Side-chain substitutions in a nanobody against a bacterial plasmid stabilization protein

The starting design was a nanobody modelled against a largely helical face of a bacterial plasmid stabilization system family protein. All structures and binding effects described here were computed, not measured.

Target sequence: MDFVVAPEARQDLIEIHNYISNDNPDAGARIIDDIFVAFAKLARRPNMGHLRHDLTTRNVRFWPVHSYLIIYDPNVVPIGIARVLSAYRDITKLME

Starting nanobody: QVQLVESGGGLVQAGGSLRLSCAASGFTFRNRAMAWFRRAPGKEREFVAAIEGIGGSTFYTDSVKGRFTISRDHAKNTVSLQMNSLRPEDTAVYYCAAGLFVSGDPSEYLYWGQGTRVTVSA

Residues are numbered sequentially along each chain, without an antibody scheme, and belong to the nanobody unless marked as the target's. In the CDR1 loop, Thr28 and Arg32 met target Asp33, while Asn31 lay against target Phe36. Ile54 in CDR2 reached target Phe3 on a strand. In CDR3, Leu100 and Phe101 covered a mostly hydrophobic patch around target Leu13, and Leu110 and Tyr111 rested on target His17. Each variant was built on and compared with the best design so far, called the reference.

1. Phe101Met changed the CDR3 ring that touched target Val5, Arg10, Leu13 and Phe36. The variant ranked worse and was set aside. It could not be placed reliably on the target, so a preference for a broad ring over a flexible chain is only an inference.

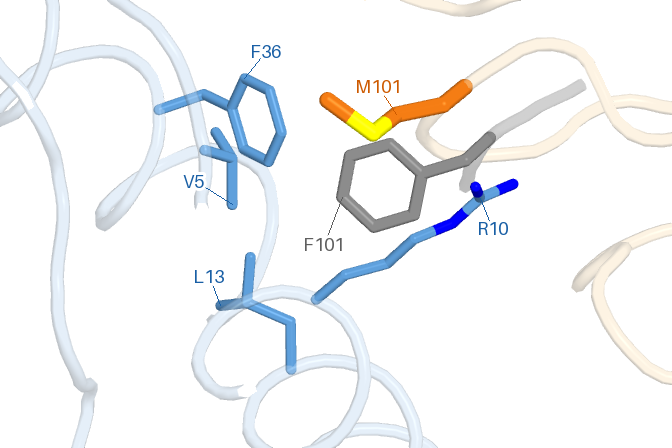
Phe101Met, with the old side chain gray, the new one orange, and target Val5, Arg10, Leu13 and Phe36 blue. These views use one predicted model apiece and draw its polar contacts as dashes; only those that persist from model to model count as bonds in the text.

2. Thr28Met replaced a CDR1 residue that hydrogen-bonded to target Asp33 through both backbone and side chain. The variant was predicted to bind more tightly and became the reference. Methionine kept the backbone bond and reached target Val37, and this added packing probably outweighed the lost side-chain bond.

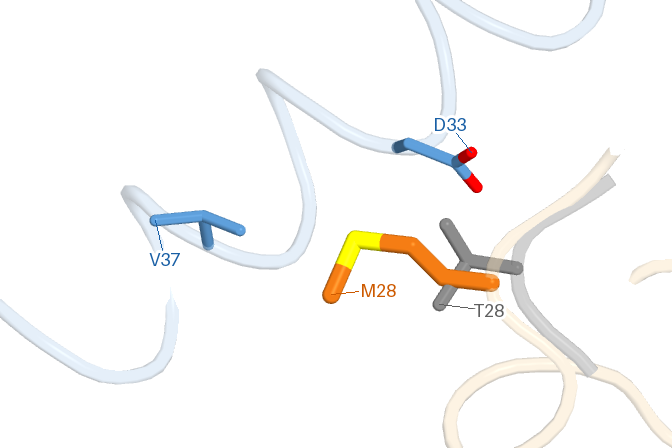
Thr28Met beside target Asp33 and Val37.

3. Leu110Thr altered a CDR3 residue resting against target His17. It ranked better and was carried forward. Threonine still touched the histidine and added a hydrogen bond to it, a plausible source of the gain. Other contacts shifted too: Leu100 reached target His17, and Phe101 traded target Val5 for Ile14.

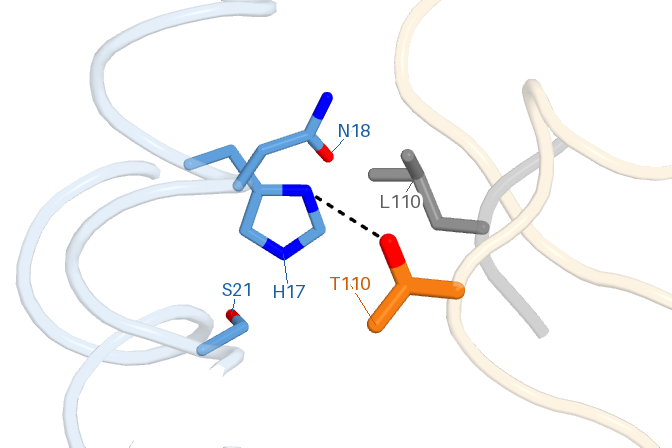
Leu110Thr with target His17, Asn18 and Ser21.

4. Gly99Ala, Gly104Arg and Thr110Leu came together in CDR3. Neither glycine had a lasting target contact, while the threonine bonded to target His17. The combination was predicted to strengthen binding and became the reference. Ala99 and Arg104 also lacked lasting contacts, and the restored leucine touched the histidine without a hydrogen bond. These contacts do not explain the gain, and no single substitution can be credited.

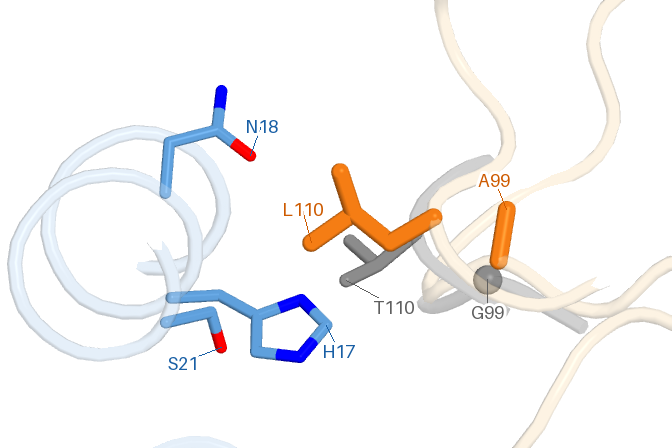
Thr110Leu and Gly99Ala with target His17, Asn18 and Ser21.

5. Arg32Tyr replaced the CDR1 arginine that formed a salt bridge with target Asp33, bonded to the backbone of target Ala29 and lay against target Ile32. Predicted binding was much weaker, and the reference stood. Tyrosine offered only a hydrogen bond to the aspartate, and Ile54 and Leu100 lost packing. A neutral ring probably could not match arginine's charge and flexible reach.

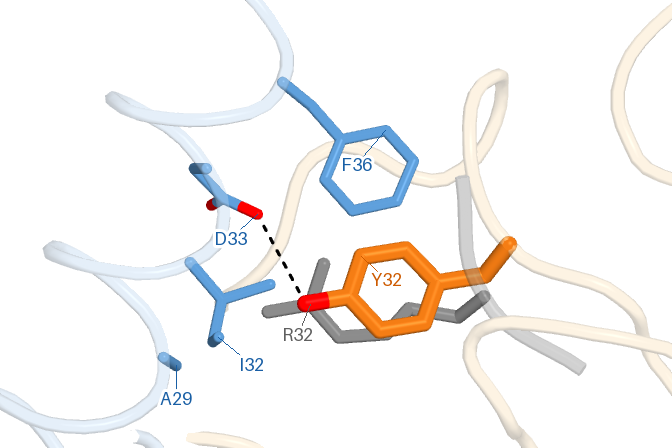
Arg32Tyr among target Ala29, Ile32, Asp33 and Phe36.

6. Ile54Ser changed the CDR2 residue that now touched target Phe3 and Phe36. The variant ranked worse, so isoleucine stayed. Serine made no persistent contact, presumably being too short and polar to cover these aromatic rings.

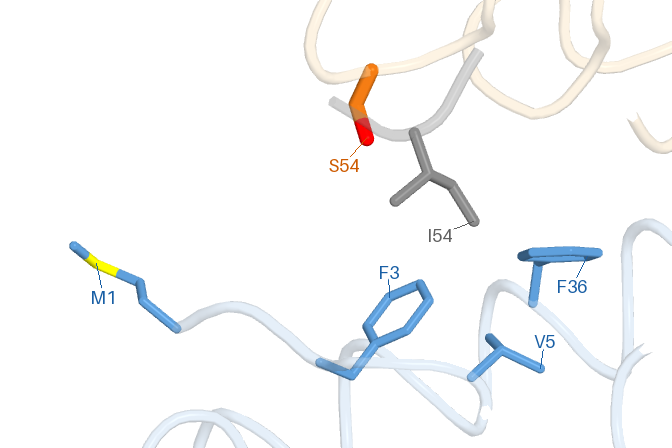
Ile54Ser near target Met1, Phe3, Val5 and Phe36.

7. Met28Ile exchanged the methionine lying against target Asp33 and Val37 for a branched side chain. It ranked about the same, and methionine was retained. Isoleucine kept the backbone bond and packing at the aspartate but missed the valine. Reaching that valine was therefore unlikely to be the whole reason methionine had outranked threonine.

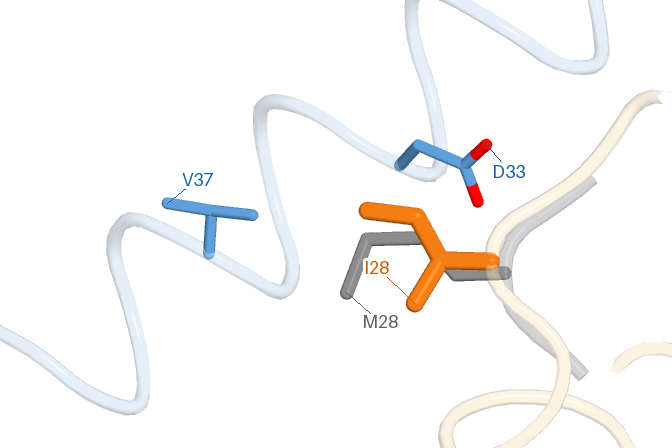
Met28Ile beside target Asp33 and Val37.

8. Tyr111Phe removed the hydroxyl from a CDR3 residue that hydrogen-bonded to target His17 and the backbone of target Pro25. Predicted binding was essentially unchanged, and the reference kept tyrosine. Phenylalanine still lay against the histidine, suggesting that the hydrogen bonds added little. Such bonds often merely replace ones made with water.

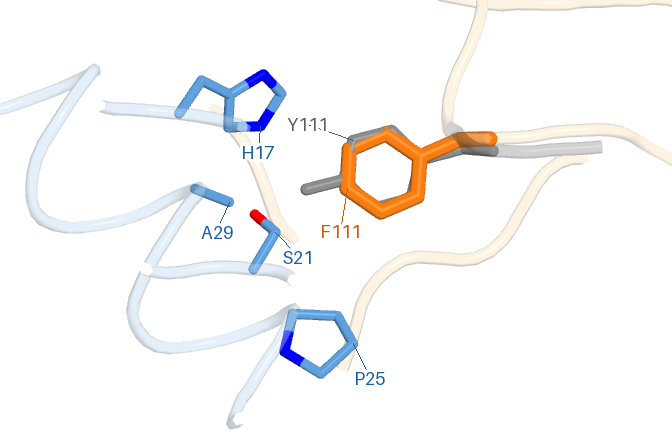
Tyr111Phe with target His17, Ser21, Pro25 and Ala29.

9. Arg32Met put an uncharged, flexible chain where arginine engaged target Ala29, Ile32 and Asp33. The variant ranked far worse and was dropped. Met32 found no stable partner, and Met28 lost its hold on target Asp33 and Val37. Arginine may thus have helped anchor the surrounding loop.

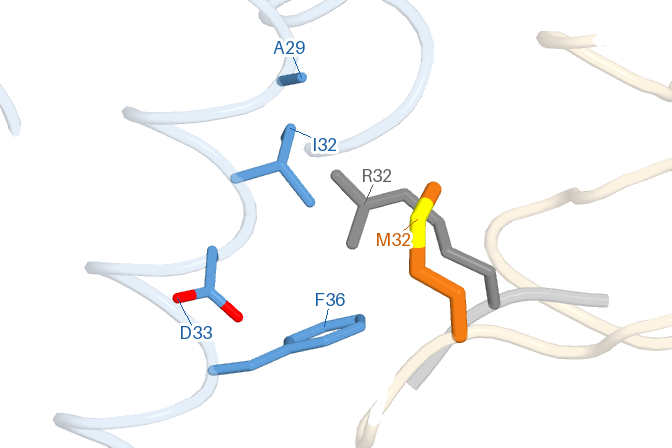
Arg32Met among target Ala29, Ile32, Asp33 and Phe36.

10. Arg32Trp swapped the same arginine, salt-bridged to target Asp33, for a large aromatic residue. It was predicted to weaken binding, and arginine remained. Tryptophan touched target Ala29 and Ile32 and hydrogen-bonded to the aspartate. This partial imitation may explain why it cost less than tyrosine or methionine, although it too lacked the charge.

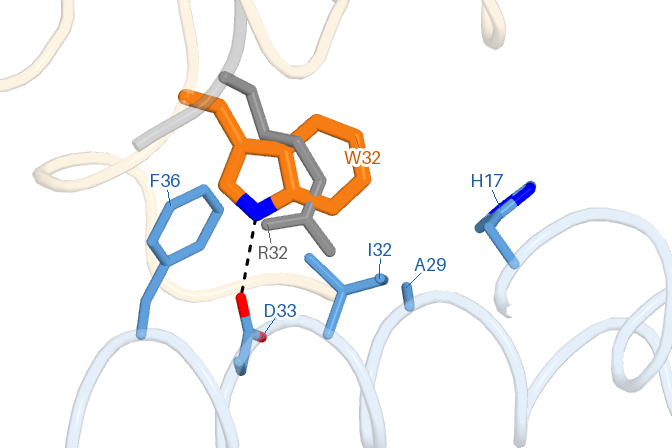
Arg32Trp with target His17, Ala29, Ile32, Asp33 and Phe36.

11. Leu100Phe enlarged the CDR3 side chain seated among target Leu13, Ile14, His17 and Ile32. The variant was predicted to bind much more weakly and was not kept. The ring retained those partners and added target Phe36, but Arg32 lost target Ile32, and Phe101 moved from target Ile14 toward Val5 and Phe36. The extra bulk probably displaced its neighbours, so touching more residues need not mean fitting better.

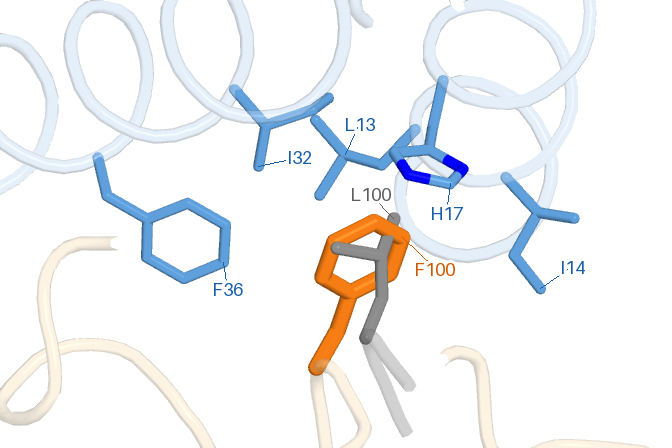
Leu100Phe among target Leu13, Ile14, His17, Ile32 and Phe36.

12. Phe101Arg introduced a positive charge where the ring lay against target Arg10 and Ile14. It ranked far worse, leaving the reference in place. The new arginine touched target Ile14 and hydrogen-bonded to target Gln11, while Arg32 and Ile54 lost contacts. A cation likely suited neither the hydrophobic patch nor the nearby target arginine.

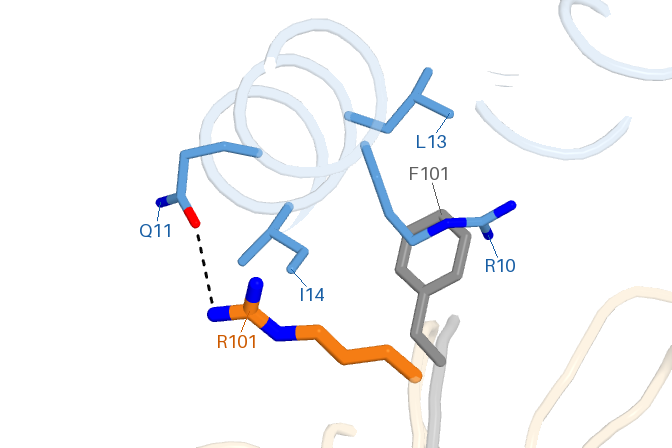
Phe101Arg with target Arg10, Gln11, Leu13 and Ile14.

13. Glu52Arg, Leu100Gly and Tyr111Phe were combined. Glu52 in CDR2 only grazed target Arg10, Leu100 sat among target Leu13, Ile14, His17 and Ile32, and Tyr111 bonded to target His17 and Pro25. The variant ranked far worse and was discarded, with no dependable model of the complex. Since Tyr111Phe alone had been neutral, the lost leucine packing or the reversed charge was the likelier cause, but the two could not be separated.

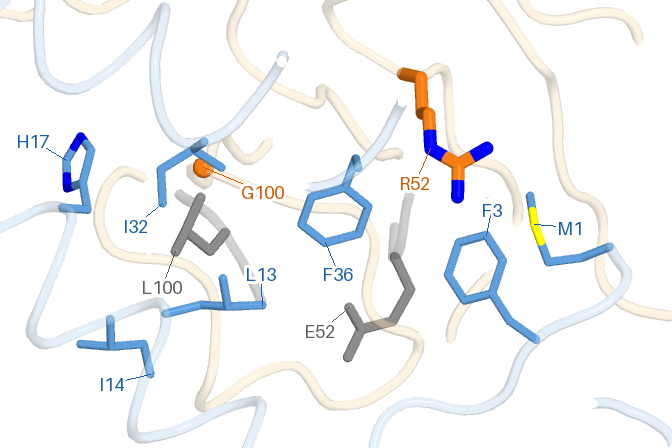
Leu100Gly and Glu52Arg with target residues including Phe3, Leu13, Ile14, His17 and Ile32.

14. Arg30Trp changed a CDR1 residue that had no lasting contact with the target. The variant was predicted to bind more tightly and became the reference. Tryptophan settled against target Phe3 and Phe36, and neighbouring Asn31 gained a hydrogen bond to target Asp33. Covering this aromatic surface with a broad ring probably supplied much of the benefit.

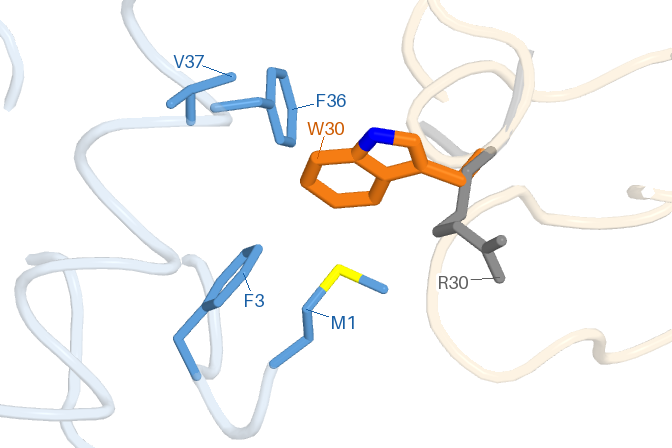
Arg30Trp near target Met1, Phe3, Phe36 and Val37.

15. Phe101Ser put a small polar residue in place of the ring, which now touched target Arg10, Leu13 and Ile14. It was predicted to weaken binding greatly, and phenylalanine stayed. No reliable arrangement of the complex emerged. Taken with methionine and arginine, serine suggested a need for hydrophobic bulk here, best supplied by the ring.

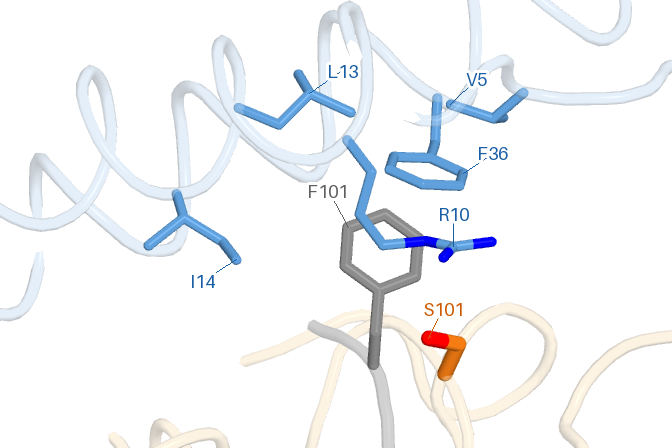
Phe101Ser with target Val5, Arg10, Leu13, Ile14 and Phe36.

16. Ile54Ser was repeated with Trp30 present and isoleucine touching target Phe3. It again ranked worse and was dropped. Serine made no sustained contact, so tryptophan on the same target ring apparently had not made isoleucine dispensable.

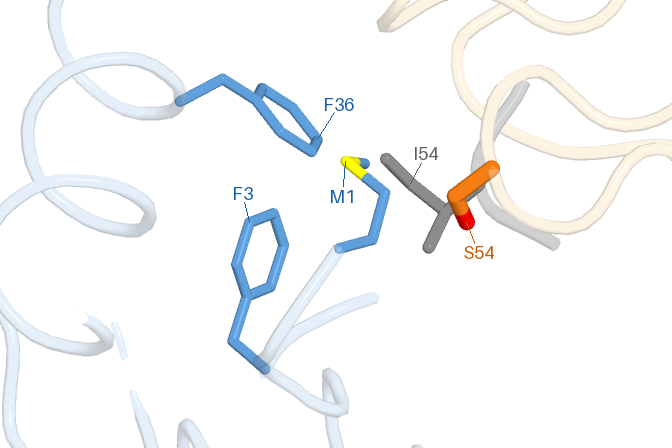
Ile54Ser near target Met1, Phe3 and Phe36.

17. Gly26Asp added an acidic side chain at a CDR1 position that just brushed target Ala29. The variant ranked far worse, and glycine was kept. The aspartate found no regular partner, while Glu52 gained a salt bridge to target Arg10 and Ile54 reached target Phe36. These contacts do not explain the loss. The loop may have needed glycine's backbone freedom, or acidic target residues may have repelled the new charge.

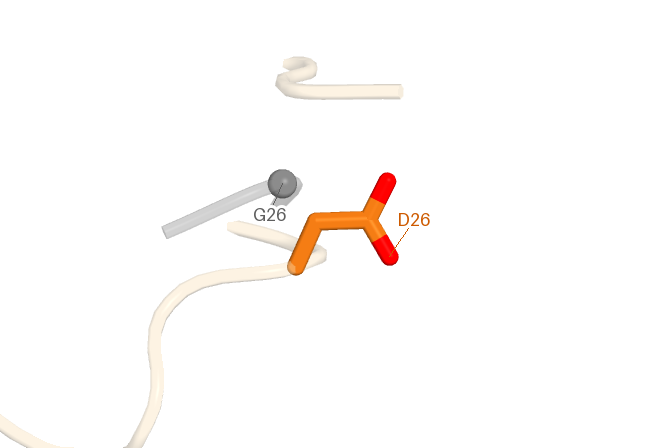
Gly26Asp, with no target residue close enough to be drawn.

The best design overall was variant 14, which carried Thr28Met, Arg30Trp, Gly99Ala and Gly104Arg. It ranked far better than the start, and its interface was predicted with confidence.

Final nanobody: QVQLVESGGGLVQAGGSLRLSCAASGFMFWNRAMAWFRRAPGKEREFVAAIEGIGGSTFYTDSVKGRFTISRDHAKNTVSLQMNSLRPEDTAVYYCAAALFVSRDPSEYLYWGQGTRVTVSA

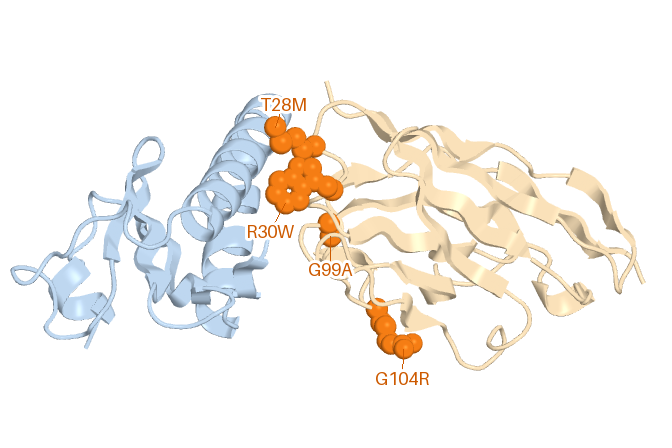
The final complex, with the target pale blue, the nanobody pale orange, and side chains that differ from the start as orange spheres.

Against this target, the predictions favored hydrophobic packing beside a charged anchor. Arg32 supplied that anchor at target Asp33, and no neutral replacement tried matched it. Leucine at 100 and phenylalanine at 101 suited the helical surface around target Leu13 and Ile14, while Trp30 and Ile54 covered the aromatic patch at target Phe3 and Phe36. Position 28 favored a nonpolar side chain, either methionine or isoleucine.

Around target His17 there was more latitude. Either tyrosine or phenylalanine served at 111, and threonine outranked leucine at 110 as a single change, although the best design carried leucine. Ala99 and Arg104 were supported only as part of a combination. The predictions argued against removing the charge at 32, enlarging 100 to phenylalanine, placing polar residues at 54 or 101, and putting aspartate in place of Gly26.